# Side-chain chemistry at the interface of a minibinder and a macro domain

A surface that mixes exposed charges with nonpolar patches poses a double problem, since a binder must cover the patches without stranding the charges away from water or a partner. The site studied here, on a macro domain-containing protein from Pseudomonadota, presented arginines and glutamates alongside leucines and a tyrosine. Every effect reported rests on a computed assessment of a predicted structure, with neither structures nor outcomes measured.

Target sequence: MSEKPVSGDPVKDVFVFGSDLAGRHAEGDALIALRDHGAVYGRAVGLQGRSYAIPVRDENGKPLPVPVIARYVKAFLRFAEIHREMTFHVTRLGCGHGAHRNEDIAPLFAGAPPNCRLPPAWRRIIERHAGAGDGAKPARSAR

Starting binder, 77 residues: SREELKKKLKKAFKDFRQDVRSILKKGKKKLEEMIEEGASGEELIEKVQEIEKNLEVLLQSFINYLKSLVEEAMKQQ

The binder's first helix faced the target loop carrying Arg24, Ala26 and Glu27. Its second helix lay against the target's helical Leu31, Leu34 and Arg35 and its loop residues Tyr41 and Gly42. Each candidate was made from, and compared with, the best design so far, called the incumbent.

## 1. Val57Leu

If tested, Val57Leu should come out far behind the incumbent. Val57, on the binder's second helix, had packed against the target's Leu34 and Arg35. Leucine kept the nonpolar character but gave no reliable model of the complex, perhaps because it reached too far.

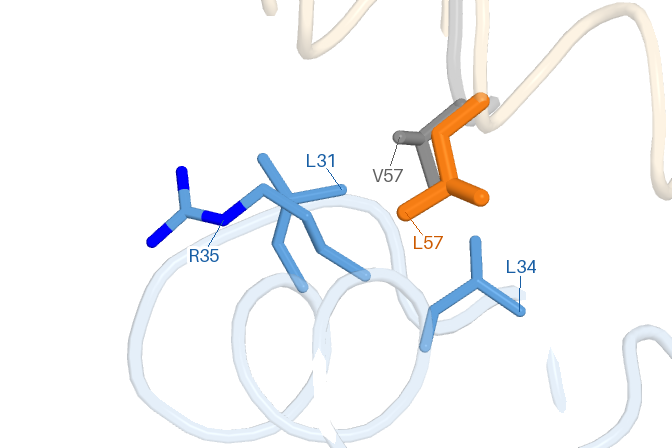
Val57Leu near the target's Leu31, Leu34 and Arg35, with the old side chain gray, the new one orange and target residues blue. Throughout, dashed lines are the polar contacts of just the one model drawn; some don't hold up in repeat predictions, and the text doesn't count them.

## 2. Asp19Gln

Introduced into this binder, Asp19Gln was a large setback for predicted binding. Asp19, on the first helix, had formed a salt bridge with the target's Arg24 and touched Ala26. Neutral glutamine cannot supply that charge pairing, which may explain why the variant's placement was uncertain.

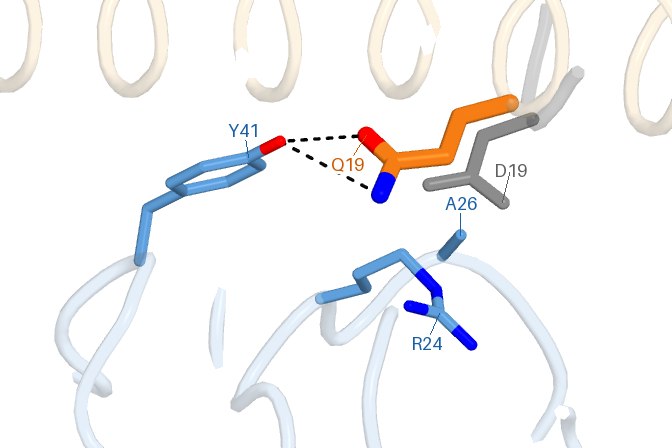
Asp19Gln with the target's Arg24, Ala26 and Tyr41.

## 3. Asp19Asn and Leu58Glu

The variant with Asp19Asn and Leu58Glu was predicted to bind far less strongly. Asparagine removed the charge facing the target's Arg24, while glutamate put a charge where the second helix's Leu58 had covered the target's Ala26 and Tyr41. No dependable arrangement emerged, and either substitution could have been responsible.

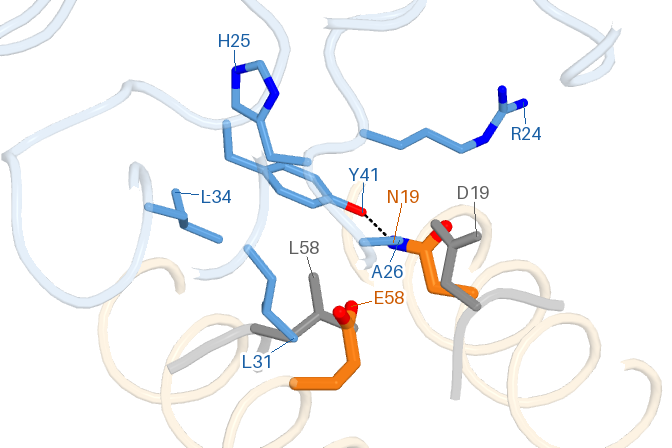
Asp19Asn and Leu58Glu among the target's Arg24, Ala26, Leu31, Leu34 and Tyr41.

## 4. Tyr65Leu

In a test, Tyr65Leu would be expected to trail the incumbent by a wide margin. The second helix's Tyr65 had rested on the target's Tyr41 and Gly42. Leucine left the docking unresolved, suggesting that a smaller, branched group could not replace the broad ring.

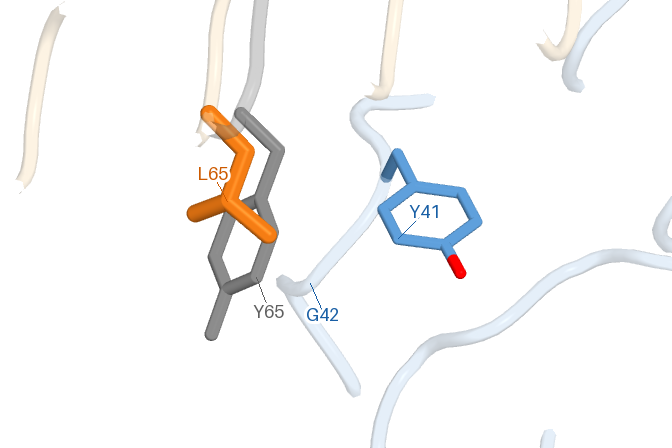
Tyr65Leu beside the target's Tyr41 and Gly42.

## 5. Asn54Ala

Asn54Ala was a severe setback for modelled binding. Asn54, on the second helix, had lain against the target's Leu31 and hydrogen-bonded to Arg35. Alanine's methyl group cannot accept that bond and offers less surface, plausible reasons why no convincing complex was found.

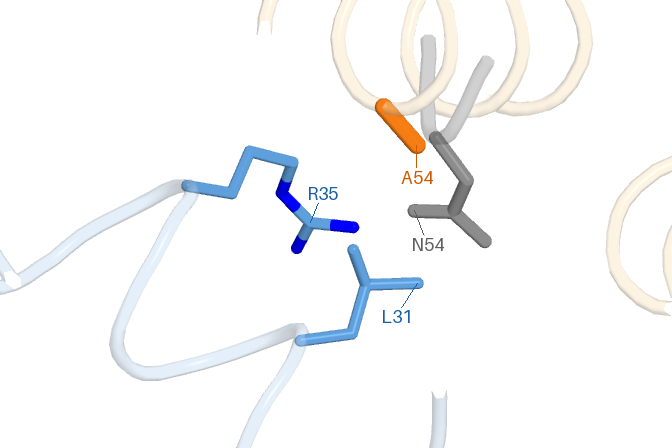
Asn54Ala with the target's Leu31 and Arg35.

## 6. Asn54Gln

The Asn54Gln variant probably bound much less strongly, according to the prediction. Glutamine retained the amide that had met the target's Arg35 but held it one carbon farther out. Its placement was unreliable too, implying that the amide's exact position mattered.

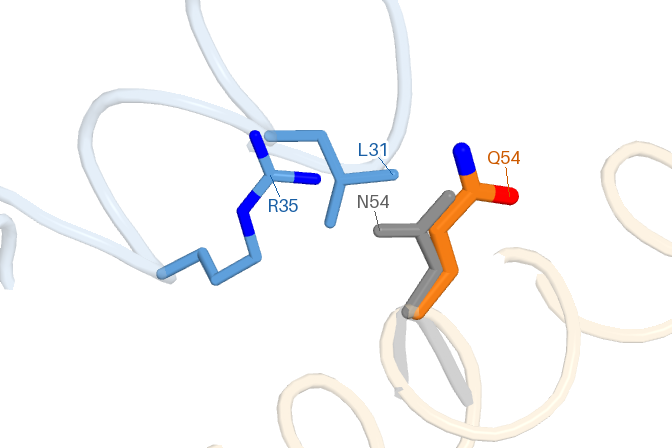
Asn54Gln, laid onto the earlier design's pose, near the target's Leu31 and Arg35.

## 7. Lys26Ile

Put to the test, Lys26Ile should fall well short of the incumbent. Lys26, on the first helix, had made a salt bridge with the target's Glu27. Isoleucine offered that carboxylate no partner, a likely reason why the model failed to settle on a binding mode.

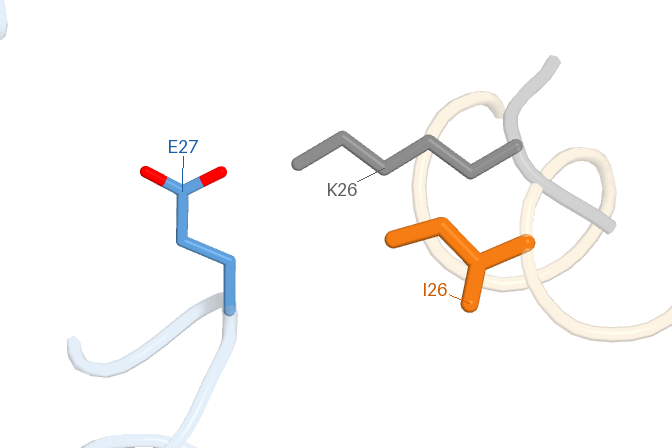
Lys26Ile opposite the target's Glu27.

## 8. Asp15Gly and Ser61Thr

Together, Asp15Gly and Ser61Thr were a major setback for computed binding. The first helix's Asp15 had contacted the target's Arg24, and the second helix's Ser61 had sat against Leu34 and Tyr41. Glycine removed one side chain and threonine enlarged the other. The resulting complex was uncertain, and their effects could not be separated.

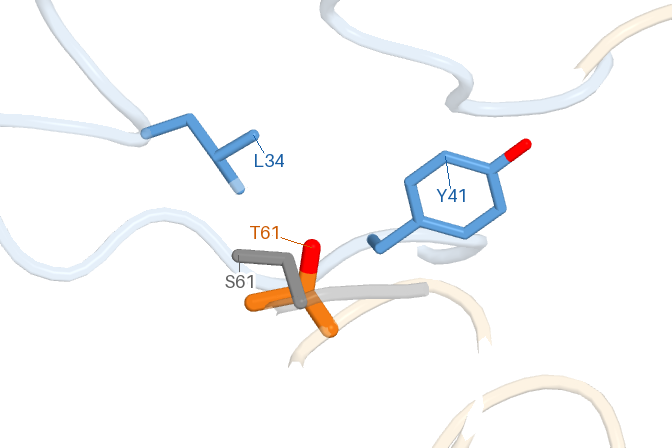
Ser61Thr beside the target's Leu34 and Tyr41.

## 9. Tyr65Glu

The Tyr65Glu variant was expected to bind far more weakly. A flexible carboxylate replaced the ring that had covered the target's Tyr41 and Gly42, and no trustworthy model resulted. Glutamate presumably provided little packing surface and found no countercharge there.

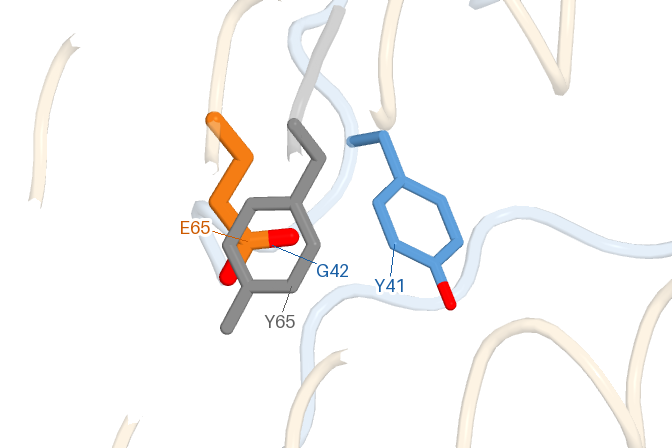
Tyr65Glu facing the target's Tyr41 and Gly42.

## 10. Asp15Glu

If tested, Asp15Glu should finish far behind the incumbent. It preserved the negative charge beside the target's Arg24, yet the binder could no longer be placed with confidence. The original contact did not explain this, although the extra length may have fitted poorly.

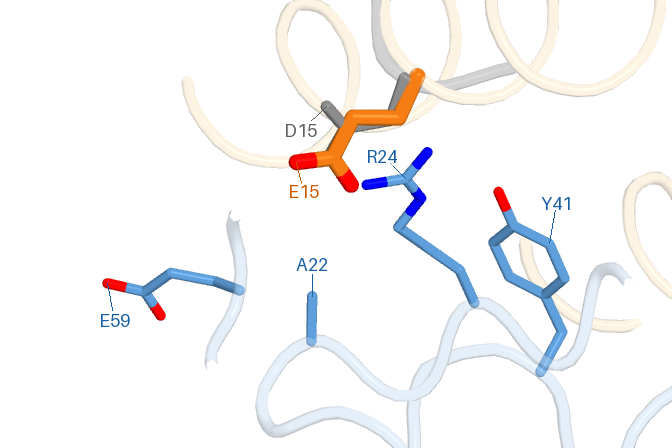
Asp15Glu amid the target's Ala22, Arg24, Tyr41 and Glu59.

## 11. Asp19Leu

In this binder, Asp19Leu was a large setback for predicted binding. Leucine might have suited the target's Ala26 but could not pair with Arg24, and the docking was indeterminate. Glutamine, asparagine and leucine had all removed the charge, pointing to the salt bridge as the likely requirement.

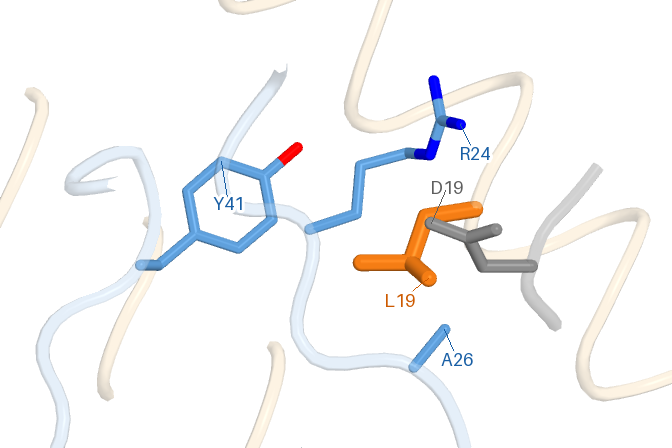
Asp19Leu with the target's Arg24, Ala26 and Tyr41.

## 12. Asn54Asp and Tyr65His

The variant combining Asn54Asp and Tyr65His was computed to bind much less strongly. Aspartate could in principle have paired with the target's Arg35, but it also brought charge beside Leu31. Histidine offered Tyr41 and Gly42 a smaller, more polar ring. No credible complex formed in the model, and neither substitution could be singled out.

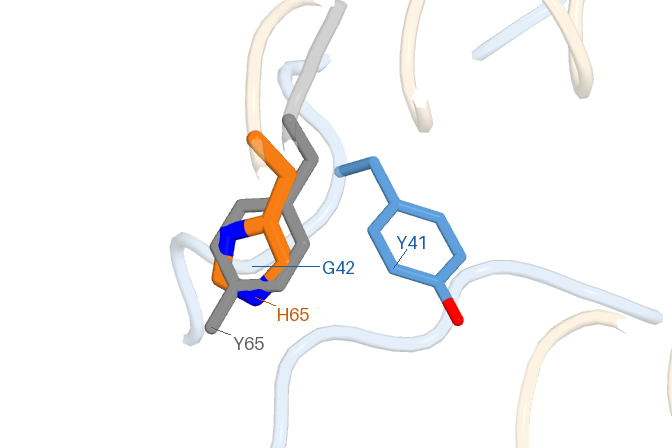
Tyr65His beside the target's Tyr41 and Gly42.

## 13. Asn54Phe

On testing, Asn54Phe should come out behind the incumbent. Phenylalanine offered nonpolar surface to the target's Leu31 but gave up the hydrogen bond to Arg35. The predicted loss was milder than with alanine or glutamine, for reasons the uncertain structure could not reveal.

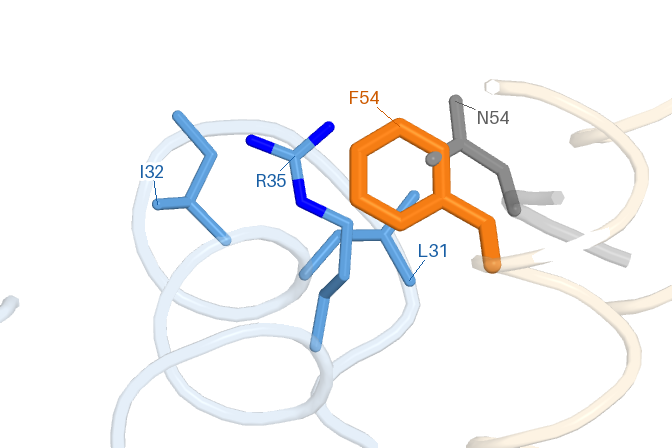
Asn54Phe near the target's Leu31, Ile32 and Arg35.

## 14. Ser61Leu

Ser61Leu was a heavy setback for modelled binding. Although the target's Leu34 and Tyr41 would seem natural neighbours for leucine, no reliable arrangement was obtained. As with threonine, the side chain may have exceeded the space that serine had occupied.

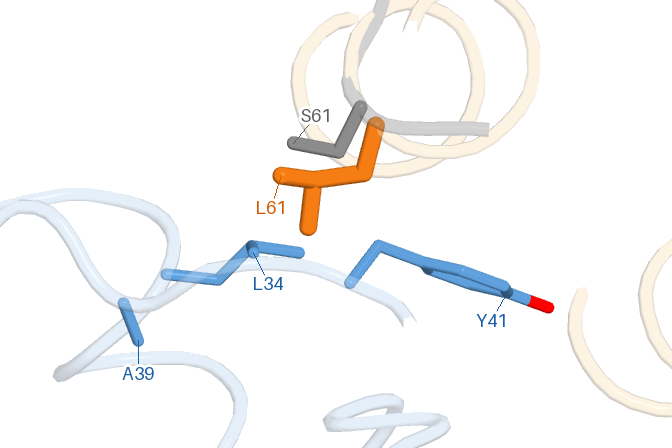
Ser61Leu, laid onto the earlier design's pose, with the target's Leu34, Ala39 and Tyr41.

## 15. Ser61Gly

The Ser61Gly variant was predicted to bind far more strongly, and it became the incumbent. Whereas serine had pressed against the target's Leu34 and Tyr41, glycine only grazed Tyr41. Elsewhere, the binder's Lys11 gained a contact with the target's Glu59. Removing the side chain may have relieved crowding and let the binder settle better, enough to outweigh glycine's usual cost to a helix.

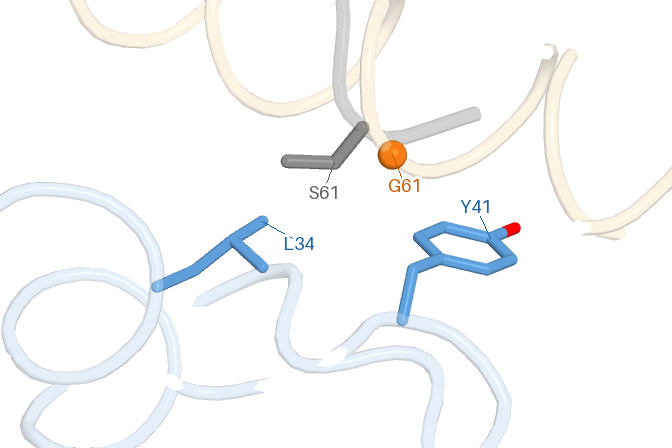
Ser61Gly next to the target's Leu34 and Tyr41.

## 16. Asp15Asn and Gln18Glu

If tested, Asp15Asn with Gln18Glu should come out ahead of the Gly61 incumbent, and both substitutions were carried forward. In that incumbent, Asp15 had both packed against the target's Arg24 and formed a salt bridge with it, while Gln18, also on the first helix, had scarcely reached it. Afterwards Asn15 kept the packing and Glu18 made the salt bridge. The relocated charge may have met the arginine more favorably, but neither substitution was tried alone.

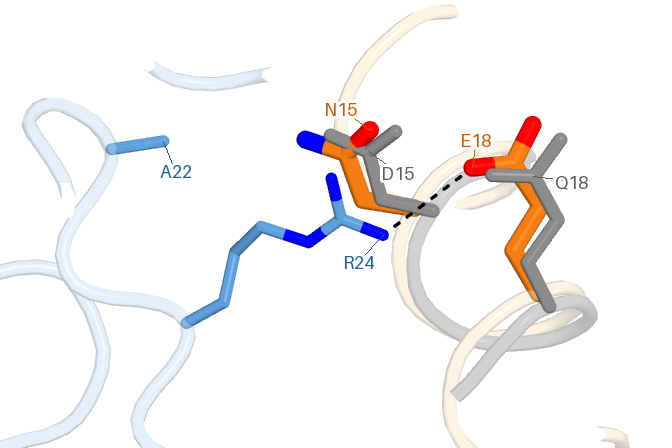
Asp15Asn and Gln18Glu with the target's Ala22 and Arg24.

## The final design and what the target favored

The best design carried Asp15Asn, Gln18Glu and Ser61Gly. It was predicted to bind far better than the starting binder, with a confidently modelled interface.

Final sequence: SREELKKKLKKAFKNFREDVRSILKKGKKKLEEMIEEGASGEELIEKVQEIEKNLEVLLQGFINYLKSLVEEAMKQQ

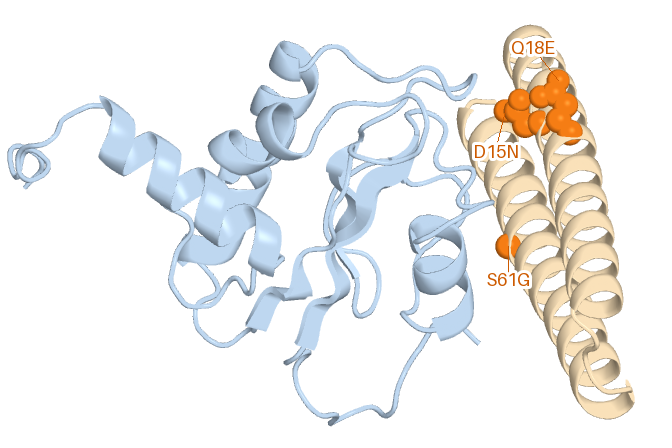
The final complex, with the target pale blue, the binder pale orange and side chains that differ from the start as orange spheres.

On the first helix, the predictions favored complementary charges. Asp19 and Glu18 paired with the target's Arg24, with Asn15 packed alongside, while Lys26 met the target's Glu27 and Lys11 met Glu59. Neutral replacements at binder positions 19 and 26 were disfavored, as was glutamate at 15.

On the second helix, they favored a close fit: asparagine at 54 for the target's Leu31 and Arg35, compact valine at 57 against Leu34 and Arg35, and glycine at 61. The binder's Leu58, Phe62 and Tyr65 surrounded the target's Tyr41, although Leu58 was never varied alone and Phe62 was never varied at all. The predictions argued against added bulk at 57 or 61, a change of length at 54, and loss of the large aromatic ring at 65.